# Side-chain replacements in a minibinder against a Hanseniaspora acyl carrier protein

A conserved serine, which in acyl carrier proteins holds the phosphopantetheine arm, marks the site studied here. In the target, the acyl carrier protein from Hanseniaspora, it lies beside a hydrophobic strip bordered by acidic side chains.

Target sequence: MFRQIARLSTQQFRQPLTRLAYTPARFYATKQELVSDKLNDIVKTFVEEKGIKLPTALNDNMKLNEDLKLDSLDKVELIVAIEEEFELEINDEASDSFENLSQIKTFLNEKS

Starting minibinder, 80 residues: DIRKEIKKLLPILKEIDKELKSGGIDKIKKFAKDDPELREIVEEAIKLISKDGKSPEEALVATARIIIRKFKRKRKKKAD

Computed backbone of the complex, before any changes:
């Protein structure tokens, strides 16, 4: 109960500026930017759920193991989550080839 | 915890690799005979290592992918 009340209070006091800064980018986003934003959201949520603290904000050069601190099983879970959200199949060879976020984004842009 | 169950497979996968290099897999198949879920996993692992030339660690990842996809499908189906 206490956590639920605290979350609702935080949502009510959220600053409108965050939504305003995000809205202009959304309005003019290309297909490639929409894929990138969706992937970034998936990765950010996944890392937060694992309790992994990132030293910097997400960028395309971040390596899955070294920068995102994902082990081999974490990578599998992430790829499966991506398959579900994008509603596509990522074969084992492609999944094993991904070293950084840029490679995943390139793959997703080619498949869409 | 499905991650712990998957990581327990690594010693089994290393034994499969060792047995395949010595030309026999009967011990491995016999080991998994009494557990249908383990037998399915072992049979897939034998295929990955013998036919695809994967290391035990690579086979673990491929096997985990299959298990996690099945696990996530079950959760999604129940949530609907």
């Amino acid at each position: 109960m206490f956590r639920q009340i605290a979350r609702l209070s935080t949502q009510q006091f959220r600053q409108p500026l965050t939504r305003l800064a995000y809205t202009p980018a959304r309005f003019y986003a290309t297909k490639q930017e929409l894929v990138s934003d969706k992937l970034n959201d998936i990765v950010k949520t996944f890392v937060e759920e694992k309790g992994i603290k990132l030293p910097t904000a997400l960028n395309d050069n971040m390596k899955l193991n070294e920068d995102l601190k994902l082990d081999s099983l974490d990578k599998v879970e992430l790829i499966v989550a991506i398959e579900e959200e994008f509603e596509l199949e990522i074969n084992d060879e492609a999944s094993d080839s991904f070293e950084n976020l840029s490679q995943i984004k390139t793959f997703l842009n080619e498949k869409s | 915890d499905i991650r712990k169950e998957i990581k327990k497979l690594l010693p089994i996968l290393k034994e499969i690799d060792k047995e395949l290099k010595s030309g026999g897999i009967d011990k491995i198949k016999k080991f998994a005979k009494d557990d249908p879920e383990l037998r399915e996993i072992v049979e897939e692992a034998i295929k990955l290592i013998s036919k695809d030339g994967k290391s035990p660690e690579e086979a673990l990842v491929a096997t985990a992918r299959i298990i996690i996809r099945k696990f996530k499908r079950k959760r999604k189906k129940k949530a609907d």

All structures and effects on binding described here are computed, not measured.

The serine is target S72, and the strip comprises L73, V76 and V80. From binder helix 1, R3, I6 and K7 rest against target L73, and R3 forms salt bridges with D71 and D74. From helix 4, I68 covers target V76, E77 and V80, while R65, R69 and K72 reach toward the acidic border. Each mutant is compared with the baseline, the best design so far.

## V61Q

V61Q, in binder helix 4, gives a predicted loss. The valine only grazes target S72 and V76, and the mutant cannot be placed reliably on the target. A longer, polar side chain may be a poor neighbor for V76.

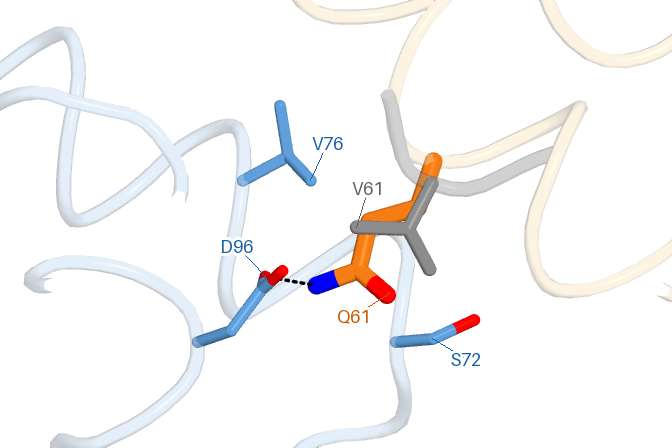
V61Q near target S72, V76 and D96, with the old side chain in gray, the new one in orange and target residues in blue. Throughout, dashed lines are the polar contacts of just the one model drawn; a bond that most other predictions lack is treated as absent in the text.

## R65S

Computed binding goes down with R65S. This helix 4 arginine lies against target V76 and forms salt bridges with D92 and D96. The mutant's pose is uncertain, but serine has neither the charge nor the length to do the same.

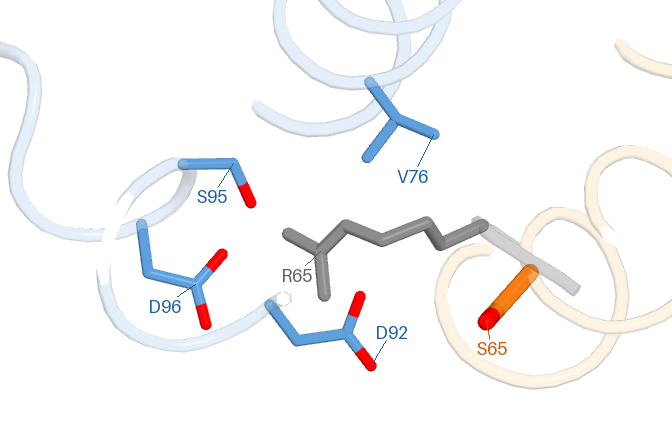
R65S beside target V76, D92, S95 and D96.

## I68D

I68D, also in helix 4, is predicted to destabilize the complex. Isoleucine covers target V76, E77 and V80. No dependable model of the mutant complex emerges, though aspartate would probably give up hydrophobic contact and repel E77.

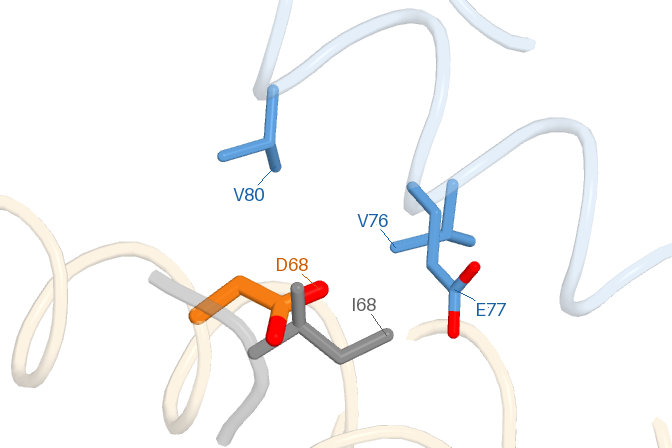
I68D with target V76, E77 and V80.

## A64P

The calculation disfavors A64P. Alanine makes only marginal contact with target L73 and V76, and the mutant's placement is unresolved. Proline lacks the backbone hydrogen that helices use for hydrogen bonding, so it may distort helix 4.

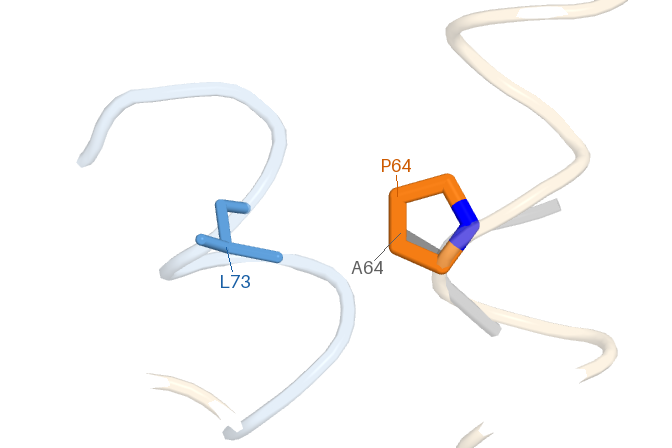
A64P next to target L73.

## V61K

For V61K, the predicted effect is negative. No trustworthy pose shows what replaces valine's light contact with target S72 and V76. Lysine, like glutamine, is long and polar, suggesting that this spot suits something compact and nonpolar.

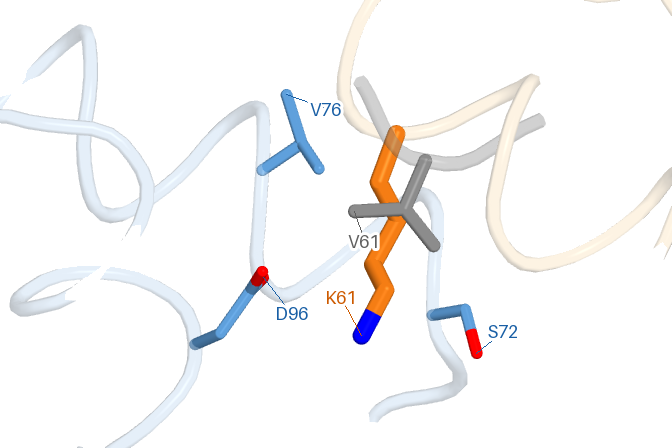
V61K near target S72, V76 and D96.

## R3W

R3W, in helix 1, gives a predicted gain. Arginine touches target L73 and pairs with D71 and D74, but sits near the like charge of K50. Tryptophan instead spreads across L73, V76, E77 and V80, and covering this strip plausibly outweighs the lost salt bridges.

The binder also shifts. Its R65 gains a hydrogen bond to target S95, its K72 takes over from R69 in pairing with target E83, and its I68 leaves target V76 and E77. R3W is the first replacement carried into the baseline.

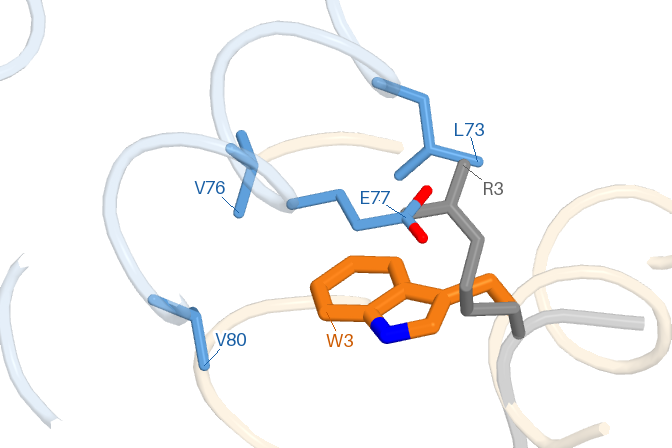
R3W with target L73, V76, E77 and V80, the old binder superimposed on the new pose.

## W3A

W3A is disfavored by the calculation. Where tryptophan covers the strip, alanine merely brushes target K50, L73 and E77. The binder's links to target S95 through R65 and to E83 through K72 disappear, although R69 regains E83. Lost hydrophobic coverage is a likely cause, and W3 stays.

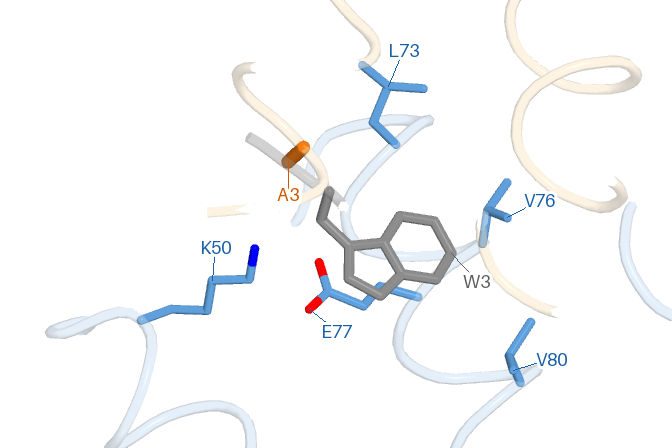
W3A among target K50, L73, V76, E77 and V80.

## R65T

R65T brings a large predicted loss. In this baseline, arginine engages target V76, D92, S95 and D96. The mutant has no reliable pose, but short, neutral threonine is unlikely to span those residues.

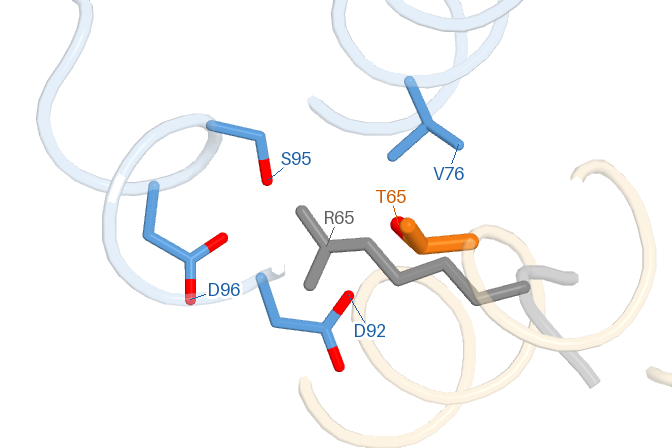
R65T facing target V76, D92, S95 and D96.

## K7Y

With K7Y, in helix 1, computed binding goes down. The baseline lysine leans on target L73 and forms a salt bridge with D71. Tyrosine's contacts cannot be assigned with confidence, but its ring apparently fails to compensate for the missing charge.

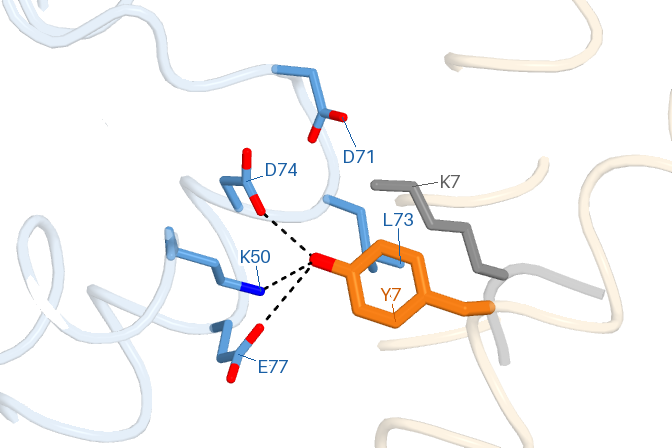
K7Y amid target K50, D71, L73, D74 and E77.

## R65P

R65P is predicted to destabilize the complex greatly. Proline cannot reproduce arginine's salt bridges with target D92 and D96, and it may also bend helix 4. With the mutant's geometry uncertain, these effects cannot be separated.

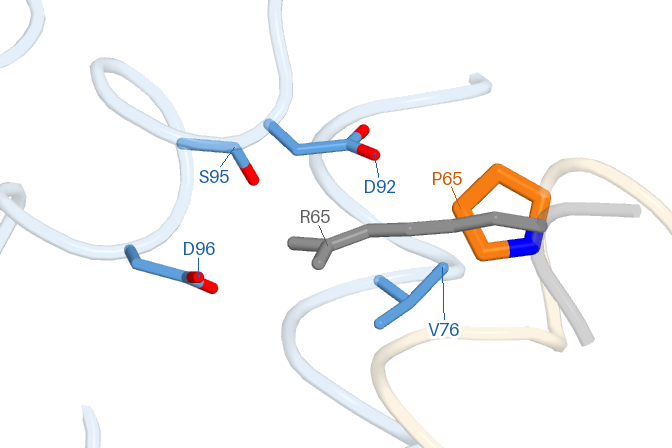
R65P laid onto the earlier design's pose, with target V76, D92, S95 and D96.

## R65E

The predicted effect of R65E is strongly negative. Glutamate reverses the charge that faces target D92 and D96. Attraction presumably turns into repulsion, although no credible arrangement of the complex is available to show it.

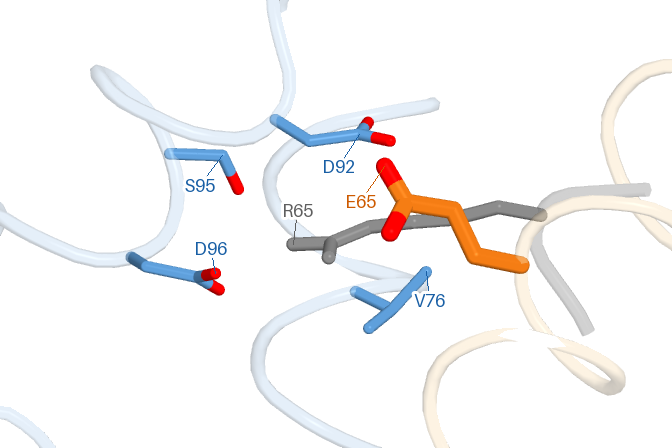
R65E overlaid on the earlier design's pose, near target V76, D92, S95 and D96.

## V61Q with W3 present

V61Q, now made on the baseline carrying R3W, is strongly disfavored by the calculation. Here valine sits snugly against target S72 and V76, which it only grazes in the starting design. That closer fit may explain the larger penalty, though the glutamine mutant again cannot be placed with confidence.

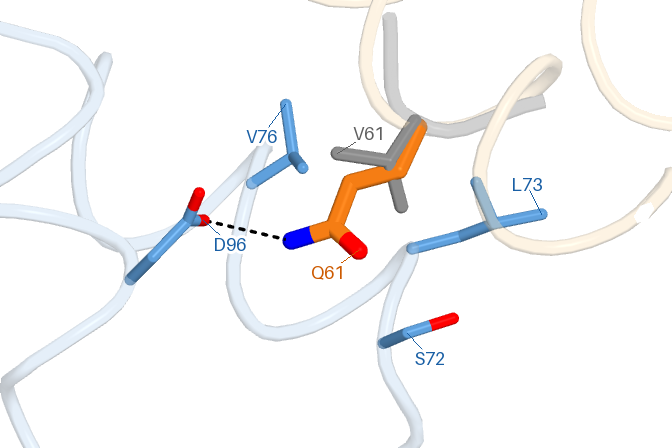
V61Q alongside target S72, L73, V76 and D96.

## K7E

Computed binding goes down sharply with K7E. The lysine that pairs with target D71 becomes an acid, and the binding mode is left in doubt. Reversing this charge costs more than removing it with tyrosine, consistent with repulsion from the acidic border.

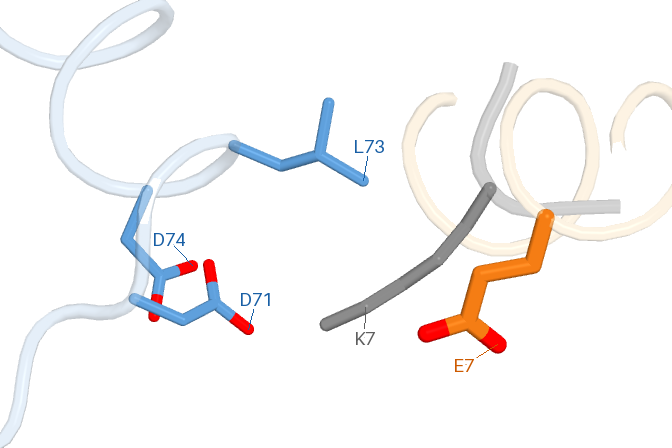
K7E beside target D71, L73 and D74.

## R65K

R65K results in a predicted loss. Lysine keeps the positive charge, yet no well-defined pose is found. Charge alone therefore seems insufficient: arginine's longer reach and branched guanidinium group may be needed to engage target D92, S95 and D96 together.

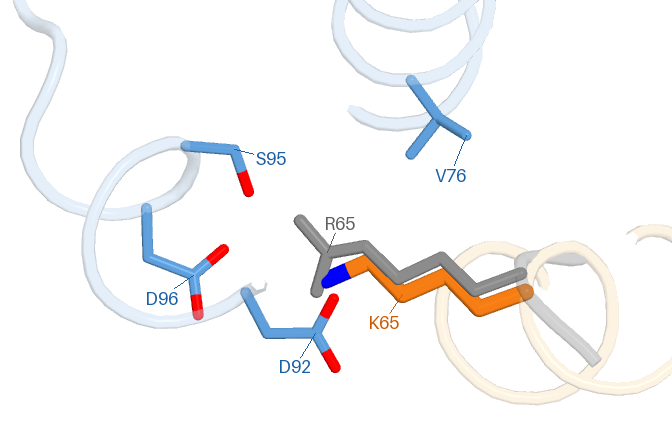
R65K with target V76, D92, S95 and D96.

## W3K

W3K is predicted to destabilize the complex. The binder shifts, and lysine behaves much like the original arginine, touching target L73 and pairing with D71 and D74 close to the positive K50. Tryptophan's contacts with V76, E77 and V80 are lost. Together with arginine and alanine, this suggests that broad hydrophobic coverage matters most at position 3.

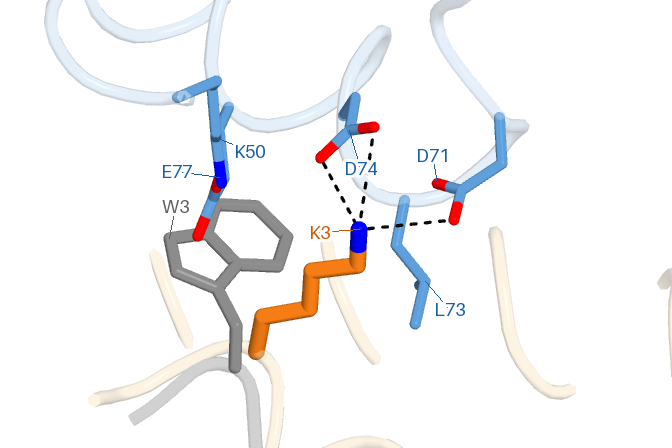
W3K with target K50, D71, L73, D74 and E77, the old binder aligned to the new pose.

## R65L

A large predicted loss follows from R65L. Leucine might preserve contact with target V76, though the model is too uncertain to tell, but it offers no polar partner for D92, S95 or D96. The baseline still carries R3W alone.

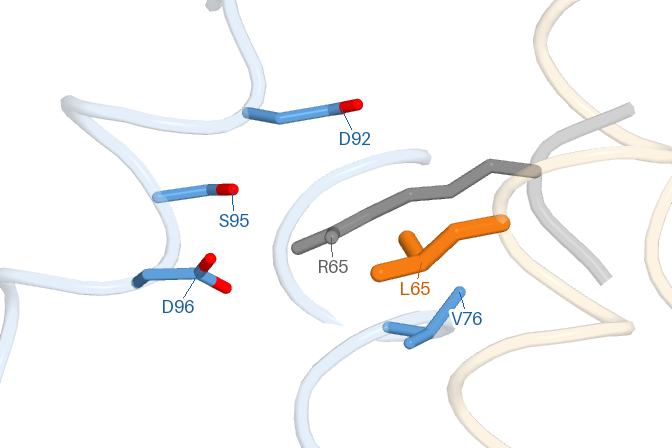
R65L near target V76, D92, S95 and D96.

## D17R

D17R, in helix 1, produces a large predicted gain. Aspartate has no consistent contact with the target, whereas arginine forms a salt bridge with D71 in a target loop. The pose adjusts: binder L10 settles onto target L73 and E77, W3 trades target L73 and V76 for A81, and I6 leaves target L73.

Exchanging a negative charge for a long, positive side chain probably suits this acidic surface, and the repacking may contribute too. The baseline becomes R3W/D17R.

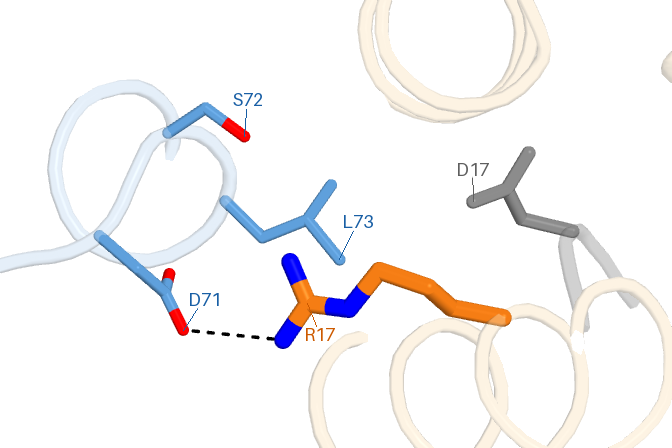
D17R with target D71, S72 and L73, the old binder superimposed on the new pose.

## I2F

Computed binding goes up with I2F, near the start of helix 1. Isoleucine scarcely reaches target E84, while phenylalanine lies against both V80 and E84. The larger ring seems to extend coverage at this end of the strip, and the replacement is kept.

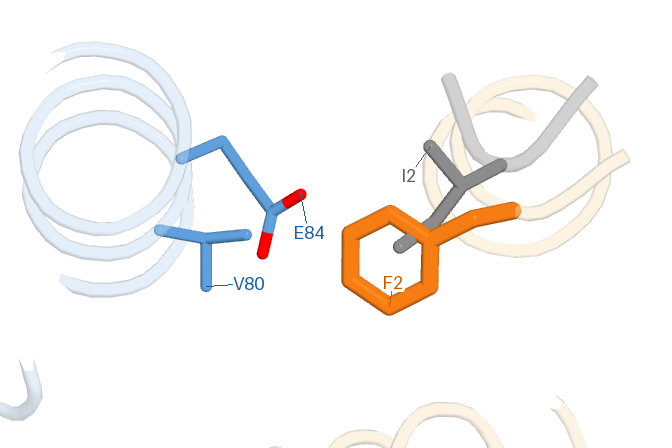
I2F next to target V80 and E84.

## The final design: I2F/R3W/D17R

The best design overall is I2F/R3W/D17R, with a large predicted gain over the start and a confidently modelled interface.

Final sequence: DFWKEIKKLLPILKEIRKELKSGGIDKIKKFAKDDPELREIVEEAIKLISKDGKSPEEALVATARIIIRKFKRKRKKKAD

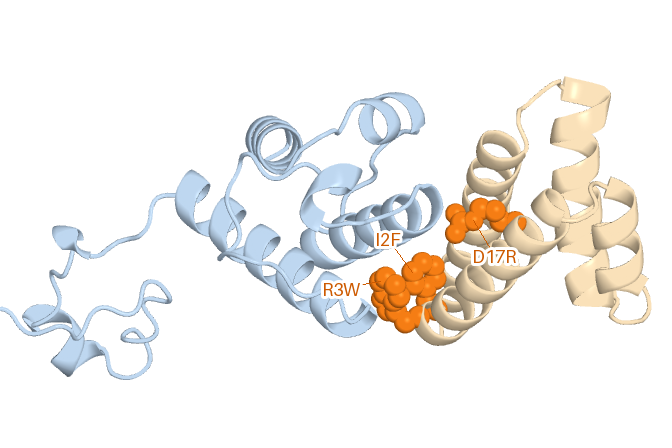
The whole final complex, with the target in pale blue, the binder in pale orange and the I2F/R3W/D17R side chains as orange spheres.

## What this target wants from a binder

The predictions favor nonpolar coverage of the hydrophobic strip. Aromatic binder residues F2 and W3 cover target V80 and E84, with W3 also reaching A81. Binder L10 and L13 contact target L73, though neither is tested by replacement. On helix 4, compact V61 fits against target S72 and V76, and hydrophobic I68 against V80.

Around the strip, they favor well-placed positive charges. Binder R17 pairs with target D71, R65 with D92 and D96, and K7, in the final pose, with E49 and E77. Position 65 prefers arginine to every alternative tried, including lysine. Binder K14, R69, K72 and R75 add modelled salt bridges whose individual value is untested.

The calculations argue against acids at binder positions 7, 17, 65 and 68, long polar side chains at 61, and proline at 64 or 65 in helix 4. Even on this acidic target, they disfavor a positive charge at position 3 when tryptophan can cover the hydrophobic strip instead.